# Fitting a minibinder to a charged face of chorismate mutase

This site on chorismate mutase from Legionella israelensis poses a problem of mixed chemistry. Lysines and arginines line its helices, with acidic residues, nonpolar side chains and a short loop among them. A binder has to cover the nonpolar surface without stripping water from charges for which it offers no partner.

Target sequence: MSSIEQLRQKIENIDHDIIKHLAQRQELSRQIGLLKSKEGKAIIDPAQEKKLFRLYGQWCEKYHLPQSFIKNLFRIIIDYSRMVQKT

Starting minibinder, 93 residues: GKEIFLKYKAELEAETDDPDEVEDKLVYFGVENGKDDFLEAVKSGKIDLNNIDSLREYAKELFADVLAEGLLDDDDAYIIAAAIGEELEKELQ

Structure prediction before any mutation:
Amino acid sequence: MSSIEQLRQKIENIDHDIIKHLAQRQELSRQIGLLKSKEGKAIIDPAQEKKLFRLYGQWCEKYHLPQSFIKNLFRIIIDYSRMVQKT
Amino acid sequence: GKEIFLKYKAELEAETDDPDEVEDKLVYFGVENGKDDFLEAVKSGKIDLNNIDSLREYAKELFADVLAEGLLDDDDAYIIAAAIGEELEKELQ
């Protein structure tokens, strides 16, 4: 197996882990949605969401990733999580 | 405009030294102050309640002077758009 093929195989494993963690995140979001429904709370909590975006900024600095890219990615993830919580 | 945000920010800063708390409350203030404009925009067909990008772009337009002043940022515009969108979705059901 070439060095390029070995790196591509590692990327495939990482992509699998990313999808696995997204699935786990969505299940947690579903459980939070059920608790919010029982307590009569709104799905969105602006202060909690701002806290998450502050954390994403800090983690981007730690791992040397562009904040705009990561924040755009998480907006897509969060938008989907809200849809799941509404159903 | 930015004048009501600057006035409210000054009132908040008299109550707390925590800049994160001040920004959080300004975000909630943006939700309250933007809701009627968003509702009119949805009813007129200017924005699409089912399209978060449409809501986010409208929030950036509505709060342009507030954003330019640094009172809110792009994350806040997204959060405000999402929060208003949730409230209007329930009202227009």

All structures and binding changes here are computed, not measured, and reflect how a structure prediction model rates each variant's interface. Swaps are always in the binder, and each candidate is built from and compared with the incumbent, the best design so far.

## 1. Y to E at position 78

Binder Y78, on helix 4, lies against target F53, R75 and D79 and hydrogen bonds to D79 and R82. With glutamate there, predicted affinity decreases sharply. The binder can no longer be placed reliably, probably because a small, charged side chain cannot replace the ring's broad packing surface.

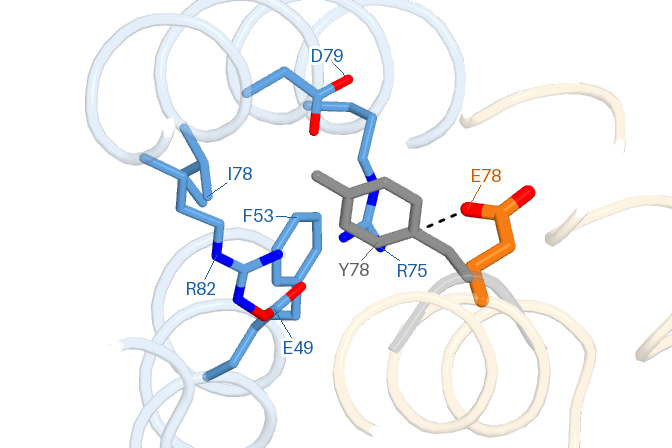
Y to E at position 78, with the old side chain gray, the new one orange, and target residues including F53, R75, D79 and R82 blue. Each close-up shows one of several predicted models, with close polar atoms joined by dashes; the text counts only contacts that most of the models share.

## 2. D to L at position 75

On the same helix, binder D75 touches target F53 and K71 and forms salt bridges with K71 and R75. Leucine decreases predicted affinity. The pose becomes uncertain, and the likely explanation is that nonpolar contact with the phenylalanine cannot repay the lost charge pairing.

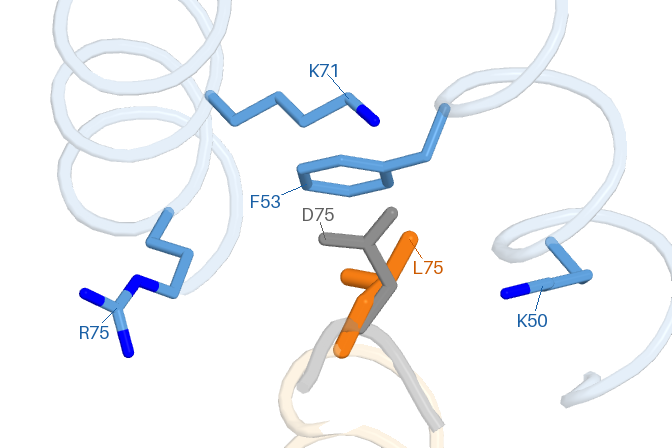
D to L at position 75, beside target F53, K71 and R75.

## 3. D to Y at position 20

Binder D20, on helix 2, meets target R54 through packing, a salt bridge and a backbone hydrogen bond. Predicted affinity increases with tyrosine, and this candidate becomes the incumbent. The salt bridge goes, the other contacts stay, and binder Y28 gains a hydrogen bond to the backbone of target A47. An aromatic ring may suit the arginine's flat guanidinium group, especially with other binder acids nearby to balance its charge.

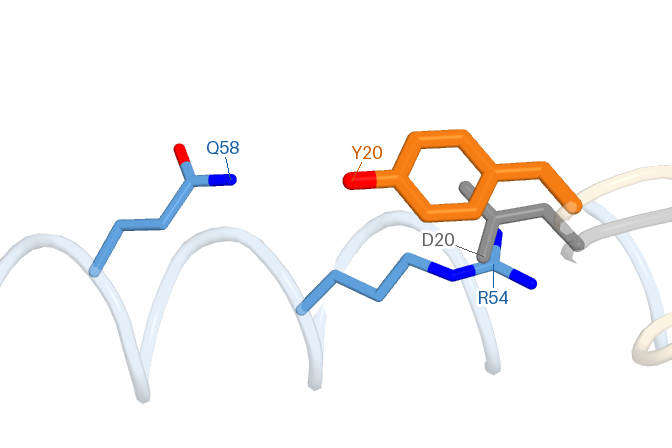
D to Y at position 20, with target R54 and Q58.

## 4. D to M at position 75 and Y to M at position 78

Binder D75 pairs with target K71 and R75, while binder Y78 covers target F53, R75 and D79. With two methionines, predicted affinity decreases steeply. No dependable pose emerges. Flexible thioethers presumably replace neither the charge nor the ring, though the loss cannot be apportioned between the swaps.

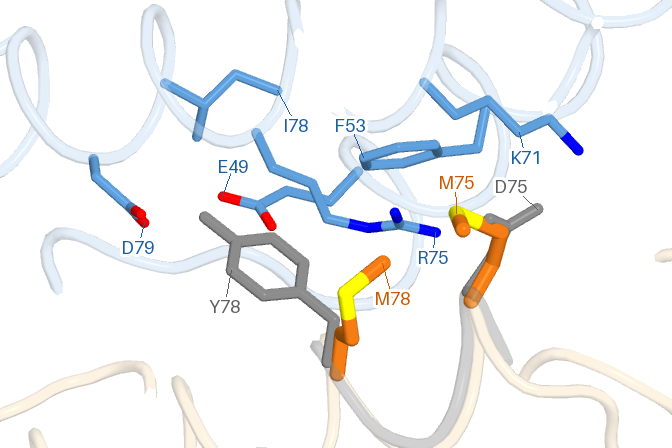
Methionine swaps at positions 75 and 78, laid onto the earlier design's pose near target F53, K71, R75 and D79.

## 5. I to V at position 52

Binder I52, on helix 3, rests against target D79. Valine leaves predicted affinity essentially unchanged, so the incumbent keeps isoleucine. The shorter side chain makes the same contact, suggesting that the extra carbon matters little, although binder Y28 loses its hydrogen bond to target A47.

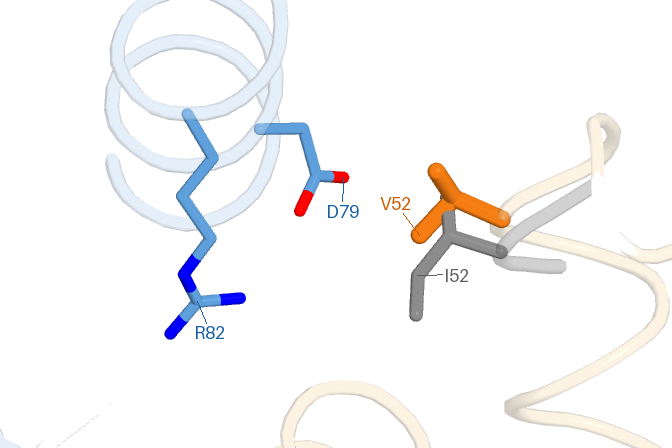
I to V at position 52, near target D79 and R82.

## 6. A to E at position 82

Binder A82, on helix 4, only grazes target I44 and R82. Glutamate brings a large decrease in predicted affinity. It forms salt bridges with target R75 and R82, but also approaches the target acids E49 and D79. Contacts shift elsewhere, and binder D73 loses its bridge to target K50. Repulsion and added bulk probably outweigh the new pairings.

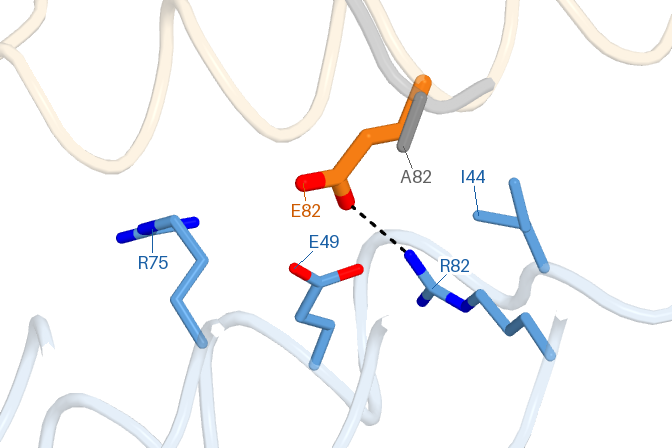
A to E at position 82, among target I44, E49, R75 and R82.

## 7. D to E at position 73

From a loop, binder D73 forms a salt bridge with target K50. Lengthening it to glutamate decreases predicted affinity. The bridge survives, while binder I52 loses contact with target D79. The extra methylene may nudge the binder's seating, but the contacts offer no clear explanation.

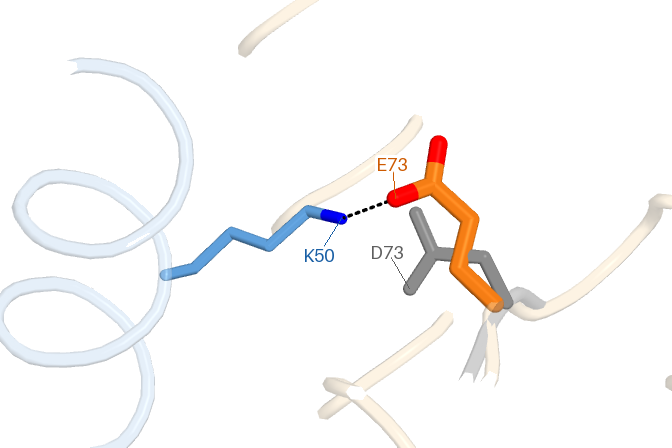
D to E at position 73, opposite target K50.

## 8. D to A at position 73

The same binder aspartate, paired with target K50, now becomes alanine. Predicted affinity decreases greatly. Alanine hardly reaches the lysine, and helix 3 contacts rearrange, with binder R56 pairing with target D79 as binder I52 leaves it. Taken with the glutamate result, this suggests that the charge matters most and that aspartate presents it at the better distance.

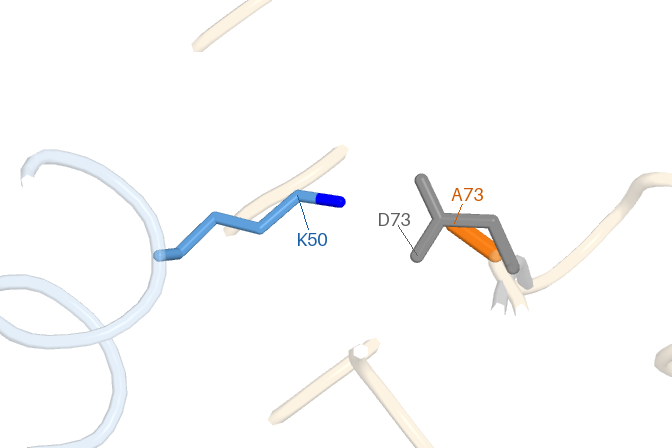
D to A at position 73, with target K50.

## 9. I to G at position 79

Binder I79, on helix 4, nestles against target P46, E49 and K50. Cutting it back to glycine decreases predicted affinity severely. The model cannot settle on a pose. The swap likely leaves a gap in the interface, and glycine may also loosen the helix.

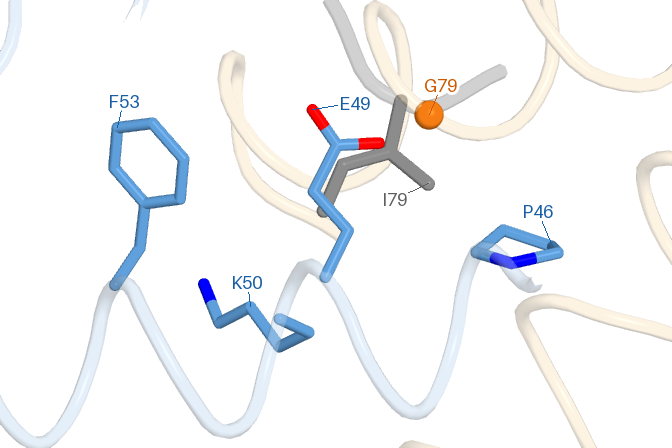
I to G at position 79, facing target P46, E49, K50 and F53.

## 10. V to I at position 31 and A to G at position 82

Binder V31, on helix 2, has no consistent target contact, and binder A82 just brushes target I44 and R82. Together the swaps increase predicted affinity, and both pass into the new incumbent. Binder I31 now reaches target P46, while G82 remains a marginal contact. Binder Y78 gains a hydrogen bond to the backbone of target R75, and binder Y28 loses one to target D45. Better coverage of the proline or a closer approach of helix 4 could be responsible, but neither swap is tested alone.

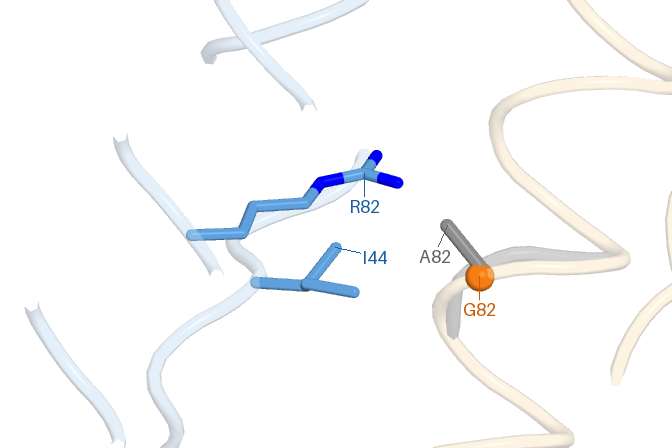
A to G at position 82, near target I44 and R82.

## 11. I to N at position 31

Binder I31 leans on target P46. With asparagine, similar in size but polar, there is a steep decrease in predicted affinity. The complex has no trustworthy pose. Proline's nonpolar ring offers an amide no hydrogen bond partner, which may be why the designs with valine or isoleucine here fare better.

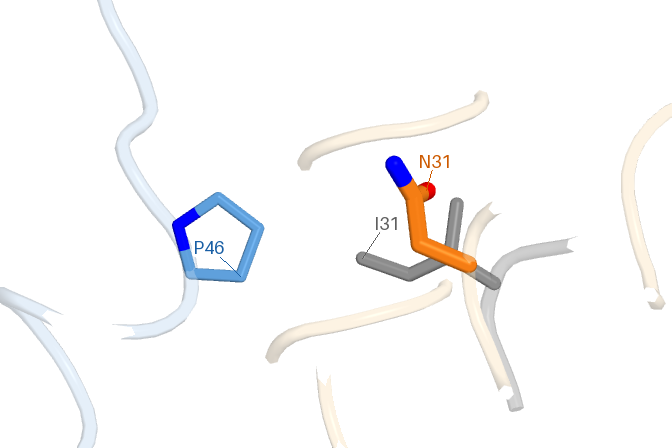
I to N at position 31, beside target P46.

## 12. Y to L at position 28

Binder Y28, on helix 2, spans target P46 and A47. Predicted affinity decreases heavily when it becomes leucine, which keeps only the proline contact. Binder E23 picks up target K50, but binder D76 stops packing against that lysine, and binder Y78 loses its bond to the target R75 backbone. The position seems to need the ring's reach as well as its hydrophobicity.

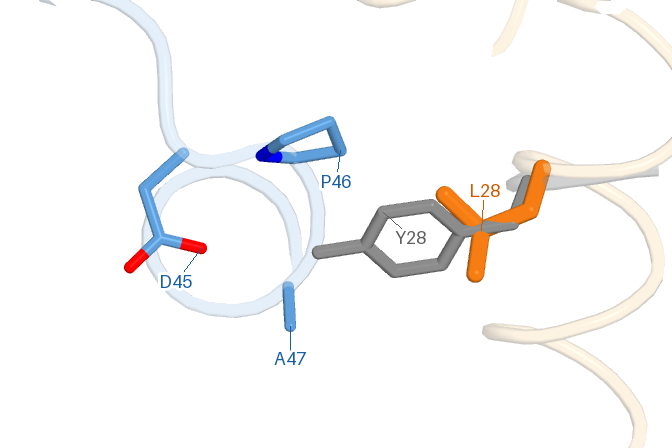
Y to L at position 28, over target D45, P46 and A47.

## 13. A to I at position 83

Binder A83, on helix 4, makes glancing contact with target I44 and P46. Isoleucine causes a large decrease in predicted affinity. The binder's placement is left in doubt. Although the neighbors are nonpolar, there is probably too little room for a branched side chain.

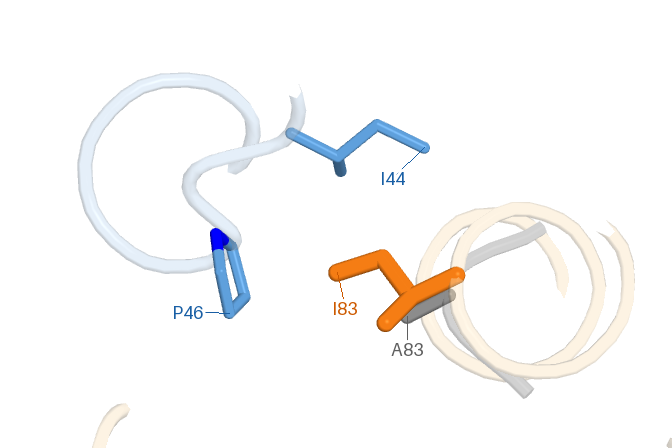
A to I at position 83, next to target I44 and P46.

## 14. D to Y at position 74

Binder D74, at the start of helix 4, only skims target R75. For the tyrosine candidate, predicted affinity decreases. The ring finds no lasting partner. Binder R56 gains a bridge to target D79, but binder D75 loses its bridge to target R75, and binder Y78 loses contact with target F53 and its bond to the R75 backbone. The cost appears to come from unsettling these neighbors.

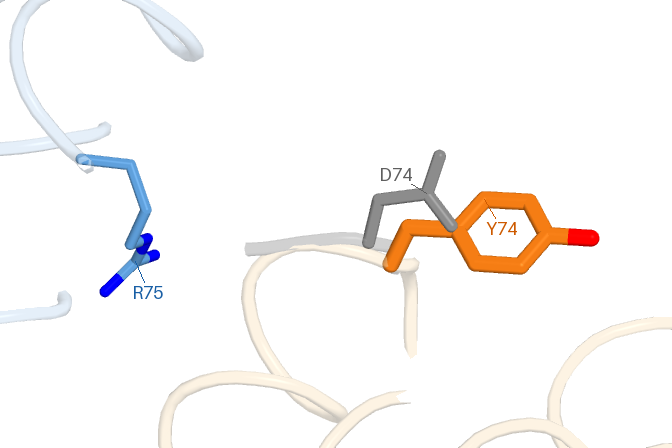
D to Y at position 74, near target R75.

## 15. E to Q at position 86 and E to Y at position 89

Farther along helix 4, binder E86 lies against the target loop at A42, I43 and I44, hydrogen bonding to the backbone of both isoleucines. Binder E89 pairs with target K86. The double swap sharply decreases predicted affinity. No reliable pose remains. Glutamine may hold the backbone amides less well than a carboxylate does, and tyrosine cannot form the salt bridge, so either or both could be responsible.

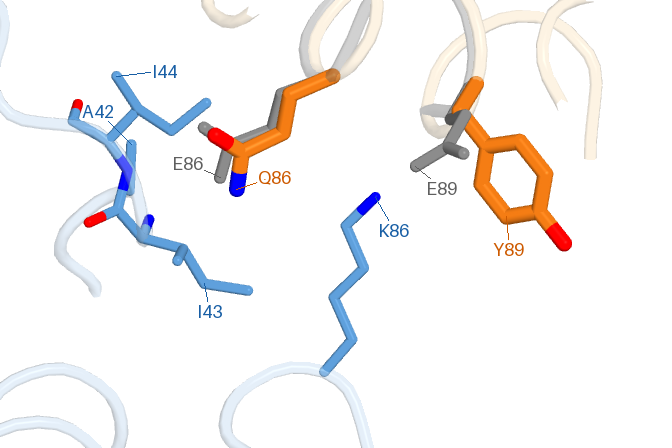
E to Q at position 86 and E to Y at position 89, laid onto the earlier design's pose by target A42, I43, I44 and K86.

## 16. R to Y at position 56

Binder R56, on helix 3, sits close to another positive charge, target R75. Tyrosine increases predicted affinity, making this candidate the incumbent. The ring packs against that arginine, and binder I79 extends its contacts to target F53. Replacing repulsion with packing probably outweighs two side effects: binder D53 nears the like charge of target D79, and binder E86 stops packing against target I44.

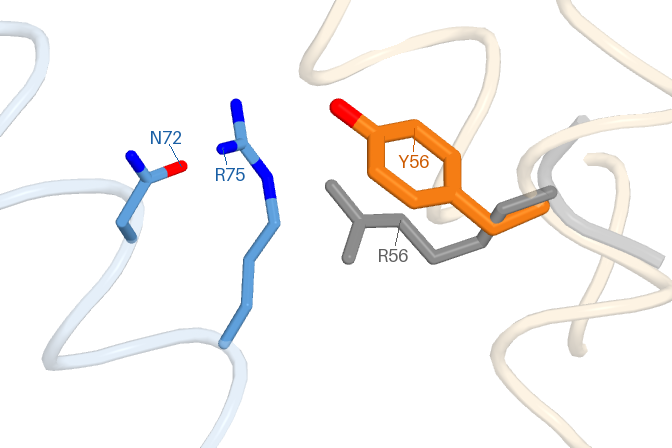
R to Y at position 56, with target N72 and R75.

## What this target wants from a binder

Candidate 16 is the best overall, with predicted affinity far above that of the starting design. It carries D to Y at position 20, V to I at position 31, R to Y at position 56 and A to G at position 82.

Final sequence: GKEIFLKYKAELEAETDDPYEVEDKLVYFGIENGKDDFLEAVKSGKIDLNNIDSLYEYAKELFADVLAEGLLDDDDAYIIAGAIGEELEKELQ

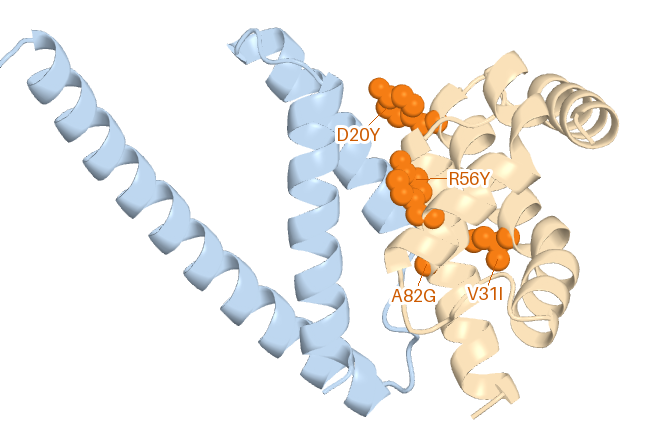
The final complex, with the target pale blue, the binder pale orange and the side chains that differ from the start as orange spheres.

The predictions favor a packed center built from two binder helices. Helix 4 supplies tyrosine at 78, which packs and hydrogen bonds around target F53, R75 and D79, and isoleucine at 79 against target P46, E49 and K50. Helix 2 covers target P46 with tyrosine at 28 and a nonpolar residue at 31. Binder positions 82 and 83 do best kept small, while 52 accepts isoleucine or valine.

Around that center, the predictions favor aspartate at binder 73 for target K50 and at binder 75 for target K71 and R75. They also favor keeping the binder glutamates at 86 and 89, tested only as a pair, for the target's loop backbone and K86. Tyrosines at binder 20 and 56 suit target R54 and R75, though one at binder 74 finds nothing to hold.

The swaps to avoid, by these predictions, strip away central packing, crowd the small positions or remove the acids facing the target's lysines. Even new salt bridges can be a poor bargain when they bring a binder carboxylate close to the target's own acids.